Engineer: Which surface does this minibinder cover on its target, the DUF3127 domain-containing protein from Myroides?

Analyst: An exposed strand edge, the helix beside it, a nearby loop and the start of the chain. All structures and outcomes here are computed, and no affinity is measured.

Engineer: The target sequence is MSRYVATVIRTFTNEQVYLEKGMRVEFVSFSPPWMDNGKVVQQAFMRVYGIDFSKGGGCSPAFIEVVEIK

The starting binder is SSEKSVVVINIDGEPEDLSEKVKKVIELILKVASLFEGTGKKVEVEIEVNGNEIQATIKADSRVVFVQLDADEMEEEDLEELVEFLKEFLA

How do they meet?

Analyst: The binder's fourth strand pairs with the target's strand at E26 and V28. Its second and third strands reach K39 and R47 on the target helix, while its second helix meets target R3 and F30. Each trial is compared with the best design so far, the reference.

Engineer: We begin with V43I. Binder V43, on the second strand, has no steady contact with the target. Does the substitution enhance predicted binding?

Analyst: No, it is essentially unaltered, so the starting design remains the reference. Isoleucine makes no steady contact either, and its extra carbon presumably has nothing on the target to reach.

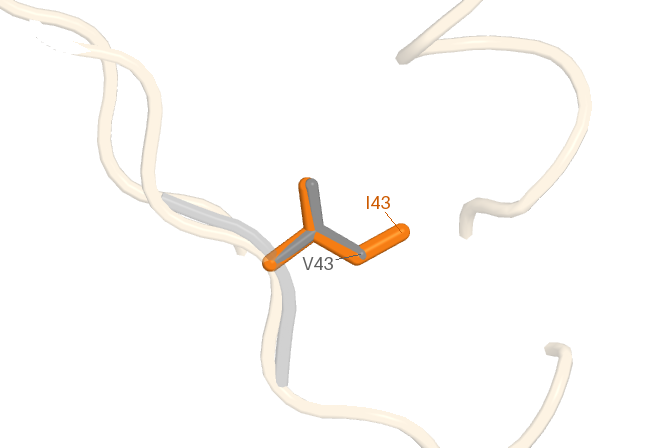
V43I has no target residue near enough to draw; close-ups show the old side chain in gray, the new one in orange and target residues in blue. These views use one predicted model apiece and draw its polar contacts as dashes; the discussion ignores those that don't recur across predictions.

Engineer: Binder F66, on the fourth strand, forms backbone hydrogen bonds with target E26 and V28 and rests against F27, Q43, A44 and R47. With F66W, is predicted binding increased, decreased or unchanged?

Analyst: Decreased, and F66 stays. The variant has no reliable placement on the target, so there are no new contacts to inspect. The phenyl ring sits between the target's strand and helix, where tryptophan may be too bulky.

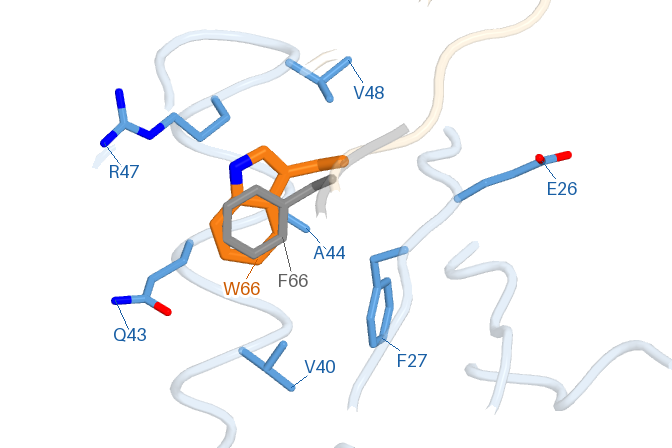
F66W is shown with target E26, F27, V40, Q43, A44, R47 and V48.

Engineer: Binder M74 lies in a loop and leans on target F30. If I dropped M74E, would I miss a better binder?

Analyst: No, drop it; predicted binding declines, and the position of the binder becomes uncertain. Methionine offers a flexible, nonpolar surface to the aromatic ring. A charged glutamate, which prefers water, is probably a poor replacement.

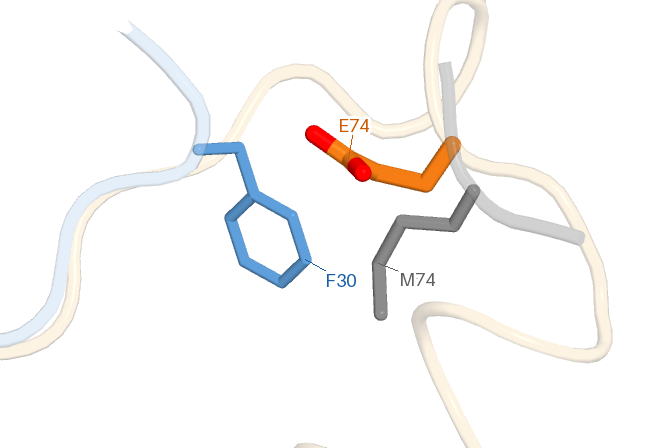
M74E is shown with target F30.

Engineer: F66L puts leucine where the binder's ring fits between target F27 and the helix. Would that be worth keeping for binding?

Analyst: No, modelled binding declines, and no dependable complex emerges. Leucine is hydrophobic, but smaller and not flat. Since tryptophan also fares worse, this site seems to select for phenylalanine's size and shape.

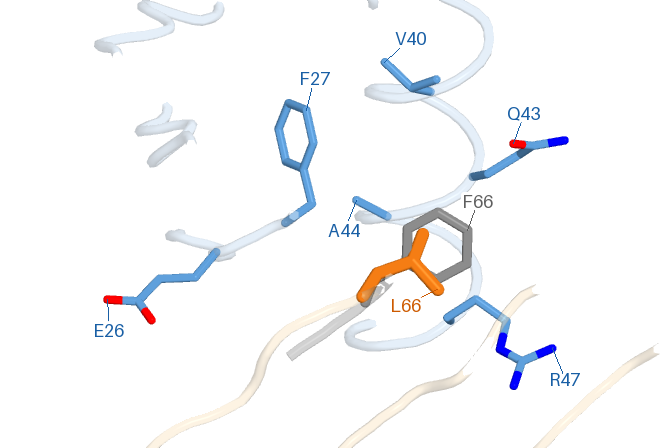
F66L is shown with target E26, F27, V40, Q43, A44 and R47.

Engineer: Next door on the fourth strand, binder V65 lies against target E26. Is V65Q predicted to bind more strongly?

Analyst: No, it appears to bind more weakly, with no well-defined arrangement, so valine stays. Glutamine could in principle hydrogen-bond to glutamate, but this position may need nonpolar packing against the carbon portion of E26 instead.

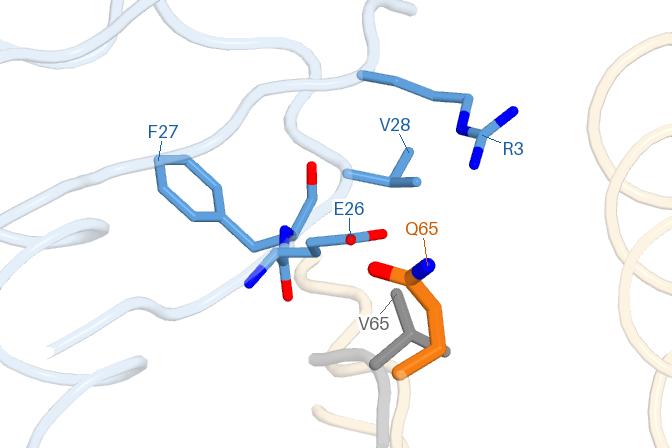
V65Q is shown with target R3, E26, F27 and V28.

Engineer: Binder Q68, further along that strand, makes a backbone hydrogen bond with target V28, hydrogen-bonds to S29 and touches V40. Is Q68P expected to bind more tightly or more loosely than the reference?

Analyst: Far more tightly in the prediction, and it becomes the reference. Proline gives up those hydrogen bonds and nestles against V28 and V40. Elsewhere, binder E81 gains a hydrogen bond to the backbone of target M1. Proline lacks an amide hydrogen and often disrupts strands, but here its nonpolar ring plausibly suits the valines and stiffens the backbone where the pairing ends.

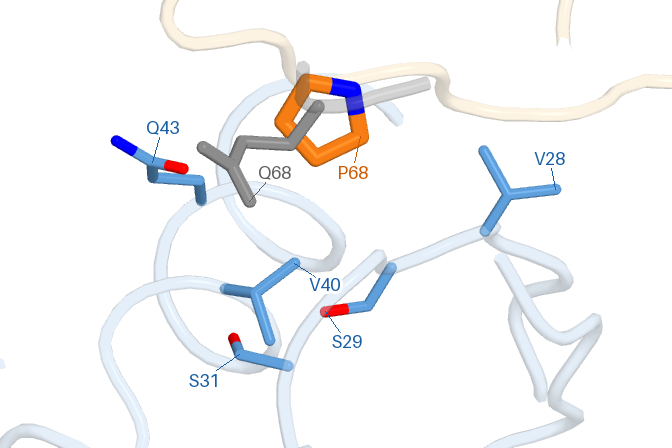
Q68P is shown with target V28, S29, S31, V40 and Q43.

Engineer: Now R63Q/M74V. Binder R63, on the fourth strand, is near the like-charged target R3, and M74 touches target F30. Does the pair enhance predicted binding?

Analyst: No, it is diminished, and neither substitution is kept. Neither new residue holds a steady target contact, though binder L82 now touches target M1. Valine may be too short to reach F30, outweighing any relief of charge repulsion. That fits the M74E result, but the two changes cannot be separated here.

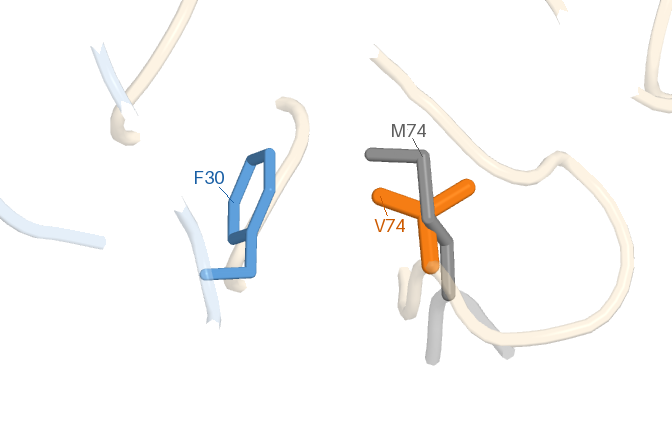
M74V is shown with target F30.

Engineer: Binder V64, also on the fourth strand, only grazes target E26. How would you classify the effect of V64A on predicted binding?

Analyst: Decreased, so valine is retained. Alanine still grazes E26, but binder F85 loses its packing against target R3. The local contacts explain little. Valine favors strands more than alanine does, so it may support the binder's own structure.

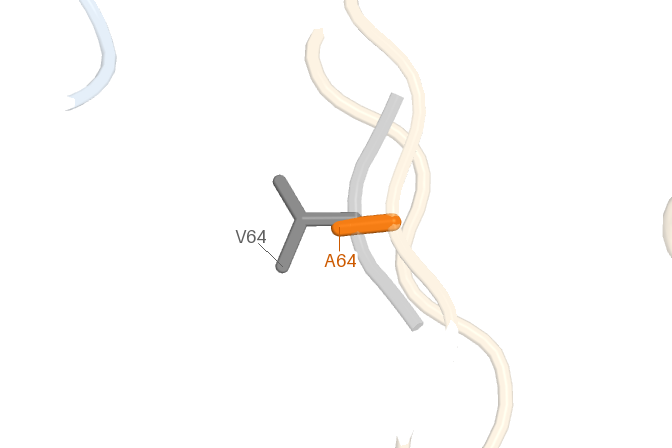
V64A is shown with no target residue close enough to draw.

Engineer: Binder V67 sits on the same strand, against target V28. Would leaving out V67W mean missing a better binder?

Analyst: No, leave it out; predicted binding falls sharply, and the binder finds no convincing position. Valine against valine is a compact fit. A large indole ring probably crowds it and hinders the backbones from pairing.

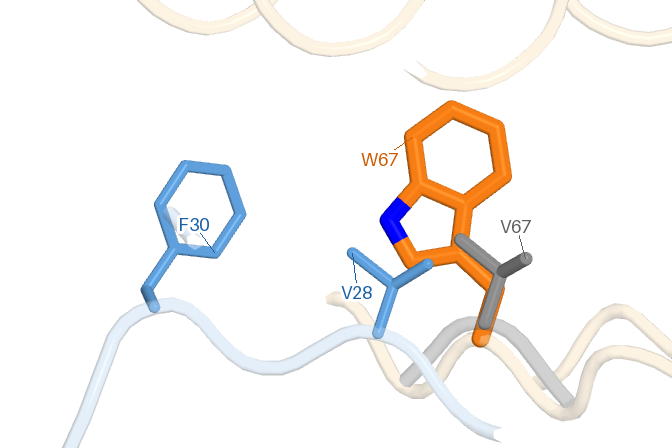
V67W is shown with target V28 and F30.

Engineer: F66W comes up again, now with P68 in the reference. Binder F66 still pairs with the target's strand and packs between F27 and the helix. Is tryptophan worth adopting in this setting?

Analyst: No, computed binding declines steeply, and F66 stays. Again no trustworthy complex forms. Seeing a loss with either glutamine or proline at binder position 68 strengthens the inference that room for this ring is limited.

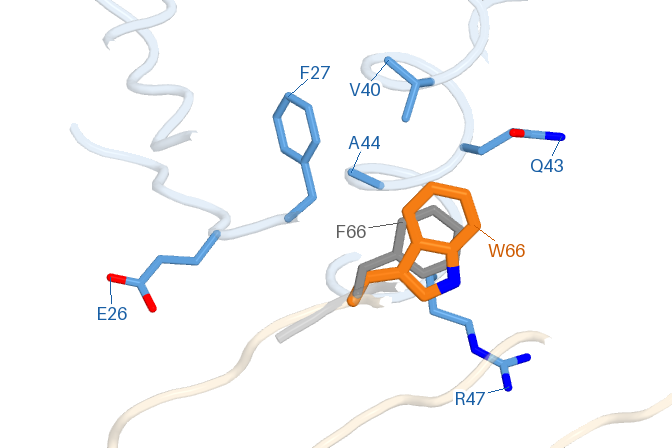
F66W is shown with target E26, F27, V40, Q43, A44 and R47.

Engineer: Consider K59R/E88D. Binder K59, on the third strand, has no steady target contact. E88, on the second helix, only brushes target R3 in the present reference. Is this variant predicted to bind more strongly?

Analyst: Yes, it appears to, and both substitutions join the reference. R59 makes no steady contact, while D88 forms a salt bridge with R3, as E88 does in the starting design. The shorter aspartate may position its charge better in this setting, but neither substitution is tried alone, so the credit belongs to the pair.

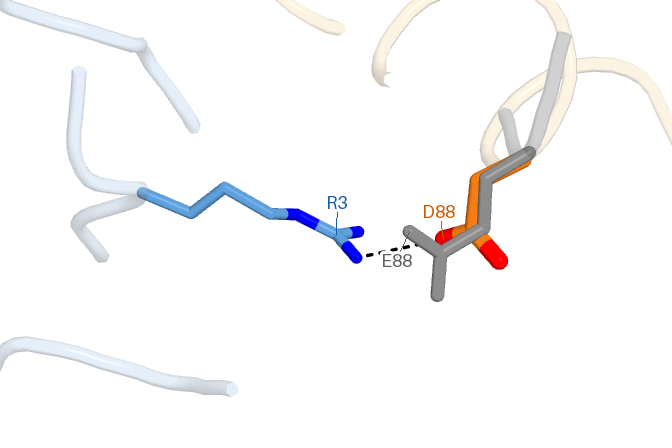
E88D is shown with target R3.

Engineer: Its neighbor on the binder's helix, F89, lightly touches target R3 and E26. Does F89I bind more tightly or more loosely in the model?

Analyst: Much more loosely, so it is set aside. Isoleucine has no steady target contact, although binder R63 gains a salt bridge with target E26. Losing such light contacts hardly explains so large a drop. The aromatic ring might help seat the binder's helix against its own sheet.

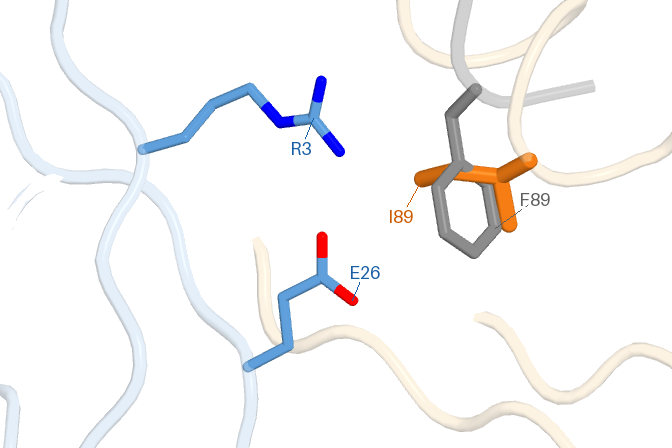
F89I is shown with target R3 and E26.

Engineer: In this reference, binder V65 lies against both E26 and F27 of the target. Is predicted binding enhanced by V65H?

Analyst: No, it is greatly diminished, with no reliable placement, and V65 remains. Histidine and glutamine are both larger and more polar than valine. Either property could disturb the close packing along the target's strand.

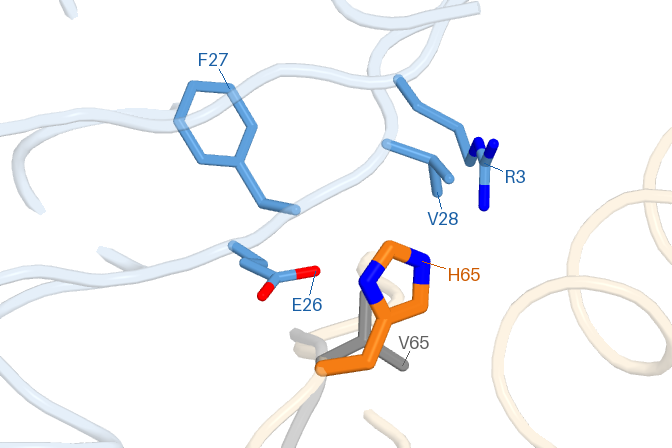
V65H is shown with target R3, E26, F27 and V28.

Engineer: Binder E48, on the second strand, forms a salt bridge with target R47. Is predicted binding increased, decreased or unchanged by E48I?

Analyst: Increased, and I48 is carried forward in the new reference. Isoleucine packs against R47 in place of the salt bridge. Arginine has a hydrocarbon stem that a nonpolar neighbor can cover, whereas an exposed salt bridge often gains little over contact with water. Isoleucine's preference for strands may help too.

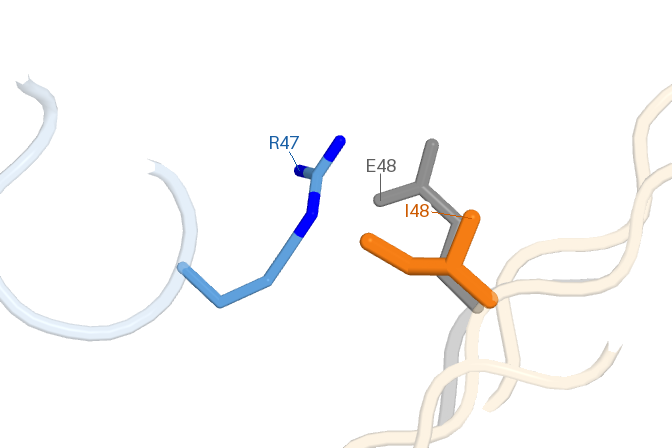
E48I is shown with target R47.

Engineer: Next is V64A/V65L. Binder V64 now skims target E26 and V48, and V65 rests on E26 and F27. Would dropping this pair cost me a better binder?

Analyst: No, it is predicted to bind about the same, and the reference stands. L65 keeps valine's partners, while A64 makes a backbone hydrogen bond with E26 and packs against V48. Binder R59 gains a hydrogen bond to the V48 backbone, R63 a salt bridge with E26, and L69 contact with F30.

However, binder E53 loses its links to target K39 and Q43, and binder Q55 stops packing against Q43. The gains and losses seem to cancel. Leucine's acceptance here suggests that glutamine and histidine suffer from more than size alone.

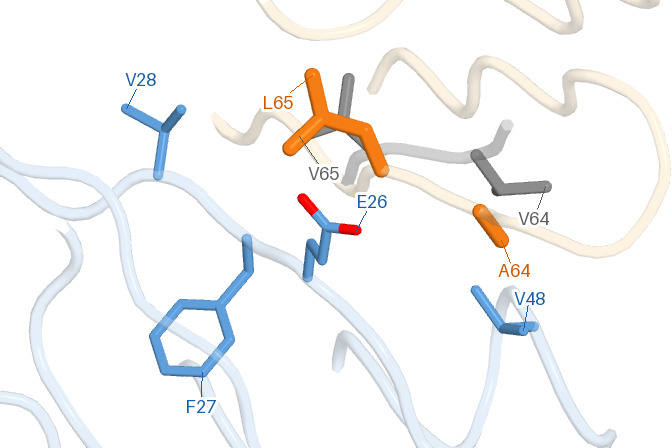
V64A/V65L is shown with target E26, F27, V28 and V48.

Engineer: What about V64A alone on this reference, replacing the valine that skims target E26 and V48? Would it be worth keeping?

Analyst: No, predicted binding declines. Alanine has only a faint contact with E26. Binder L69 gains contact with target F30, but M74 loses it, and Q55 no longer packs against target Q43. The interface seems to shift, and comparison with the previous trial suggests that V65L offsets the cost of alanine.

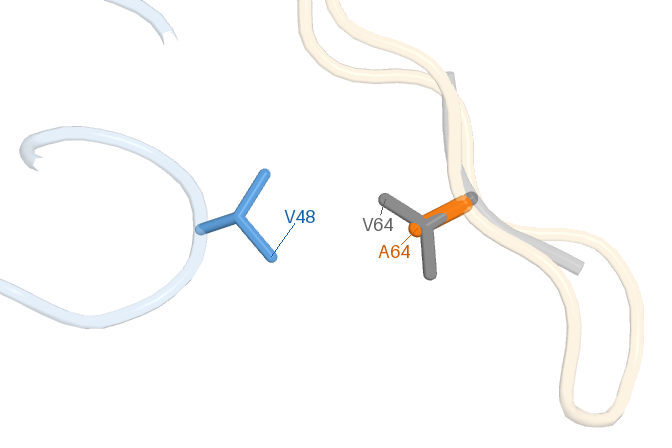
V64A is shown with target V48.

Engineer: Take Q55E/V64A. Binder Q55, on the third strand, packs against target Q43 and hydrogen-bonds to R47, while V64 has those light contacts with E26 and V48. Is the pair predicted to bind more strongly?

Analyst: No, it appears weaker, and neither change is adopted. E55 forms a salt bridge with R47 and a hydrogen bond to Q43, and A64 still skims E26 and V48. Binder L69 gains contact with target F30, while E53 loses its hydrogen bond to Q43. V64A also fares worse alone, so glutamate cannot be singled out, but its salt bridge does not rescue the design.

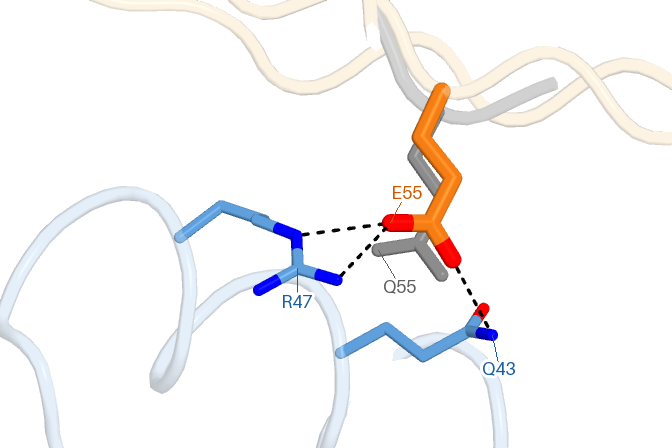
Q55E is shown with target Q43 and R47.

Engineer: Which design comes out best overall?

Analyst: The one carrying E48I/K59R/Q68P/E88D. It is predicted to bind far better than the start, with a confidently modelled interface. Its sequence is SSEKSVVVINIDGEPEDLSEKVKKVIELILKVASLFEGTGKKVEVEIIVNGNEIQATIRADSRVVFVPLDADEMEEEDLEELVEFLKDFLA

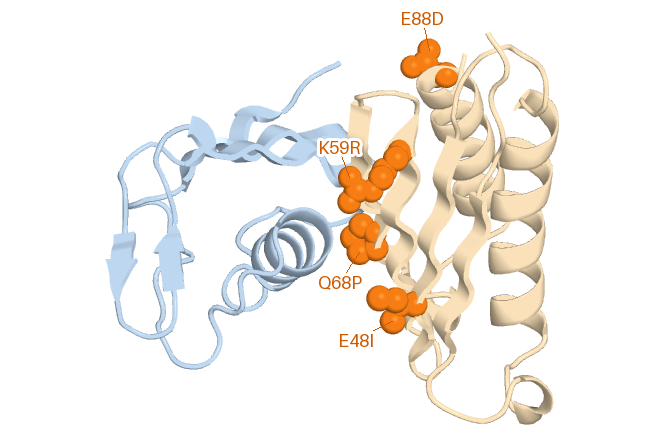
The whole final complex shows the target in pale blue, the binder in pale orange and the side chains that differ from the start as orange spheres.

Engineer: What does this target want from a binder?

Analyst: The predictions favor a strand that pairs with target E26 and V28 and carries closely fitting nonpolar side chains. That means valine or perhaps leucine at binder position 65, phenylalanine at 66 between the target's strand and helix, valine at 67, and proline at 68 against target V28 and V40.

Around that core, they favor binder I48 against target R47 and M74 against F30. The best design also has polar E53 and Q55 along the target helix, D78 beside F30, E81 and F85 at the start of the target chain, and D88 paired with R3, a substitution supported only together with K59R.

They disfavor tryptophan at binder positions 66 and 67, leucine at 66, polar residues at 65 and glutamate at 74. Binder V64 and F89 are best retained despite their light contacts, and an added salt bridge is no guarantee of better predicted binding.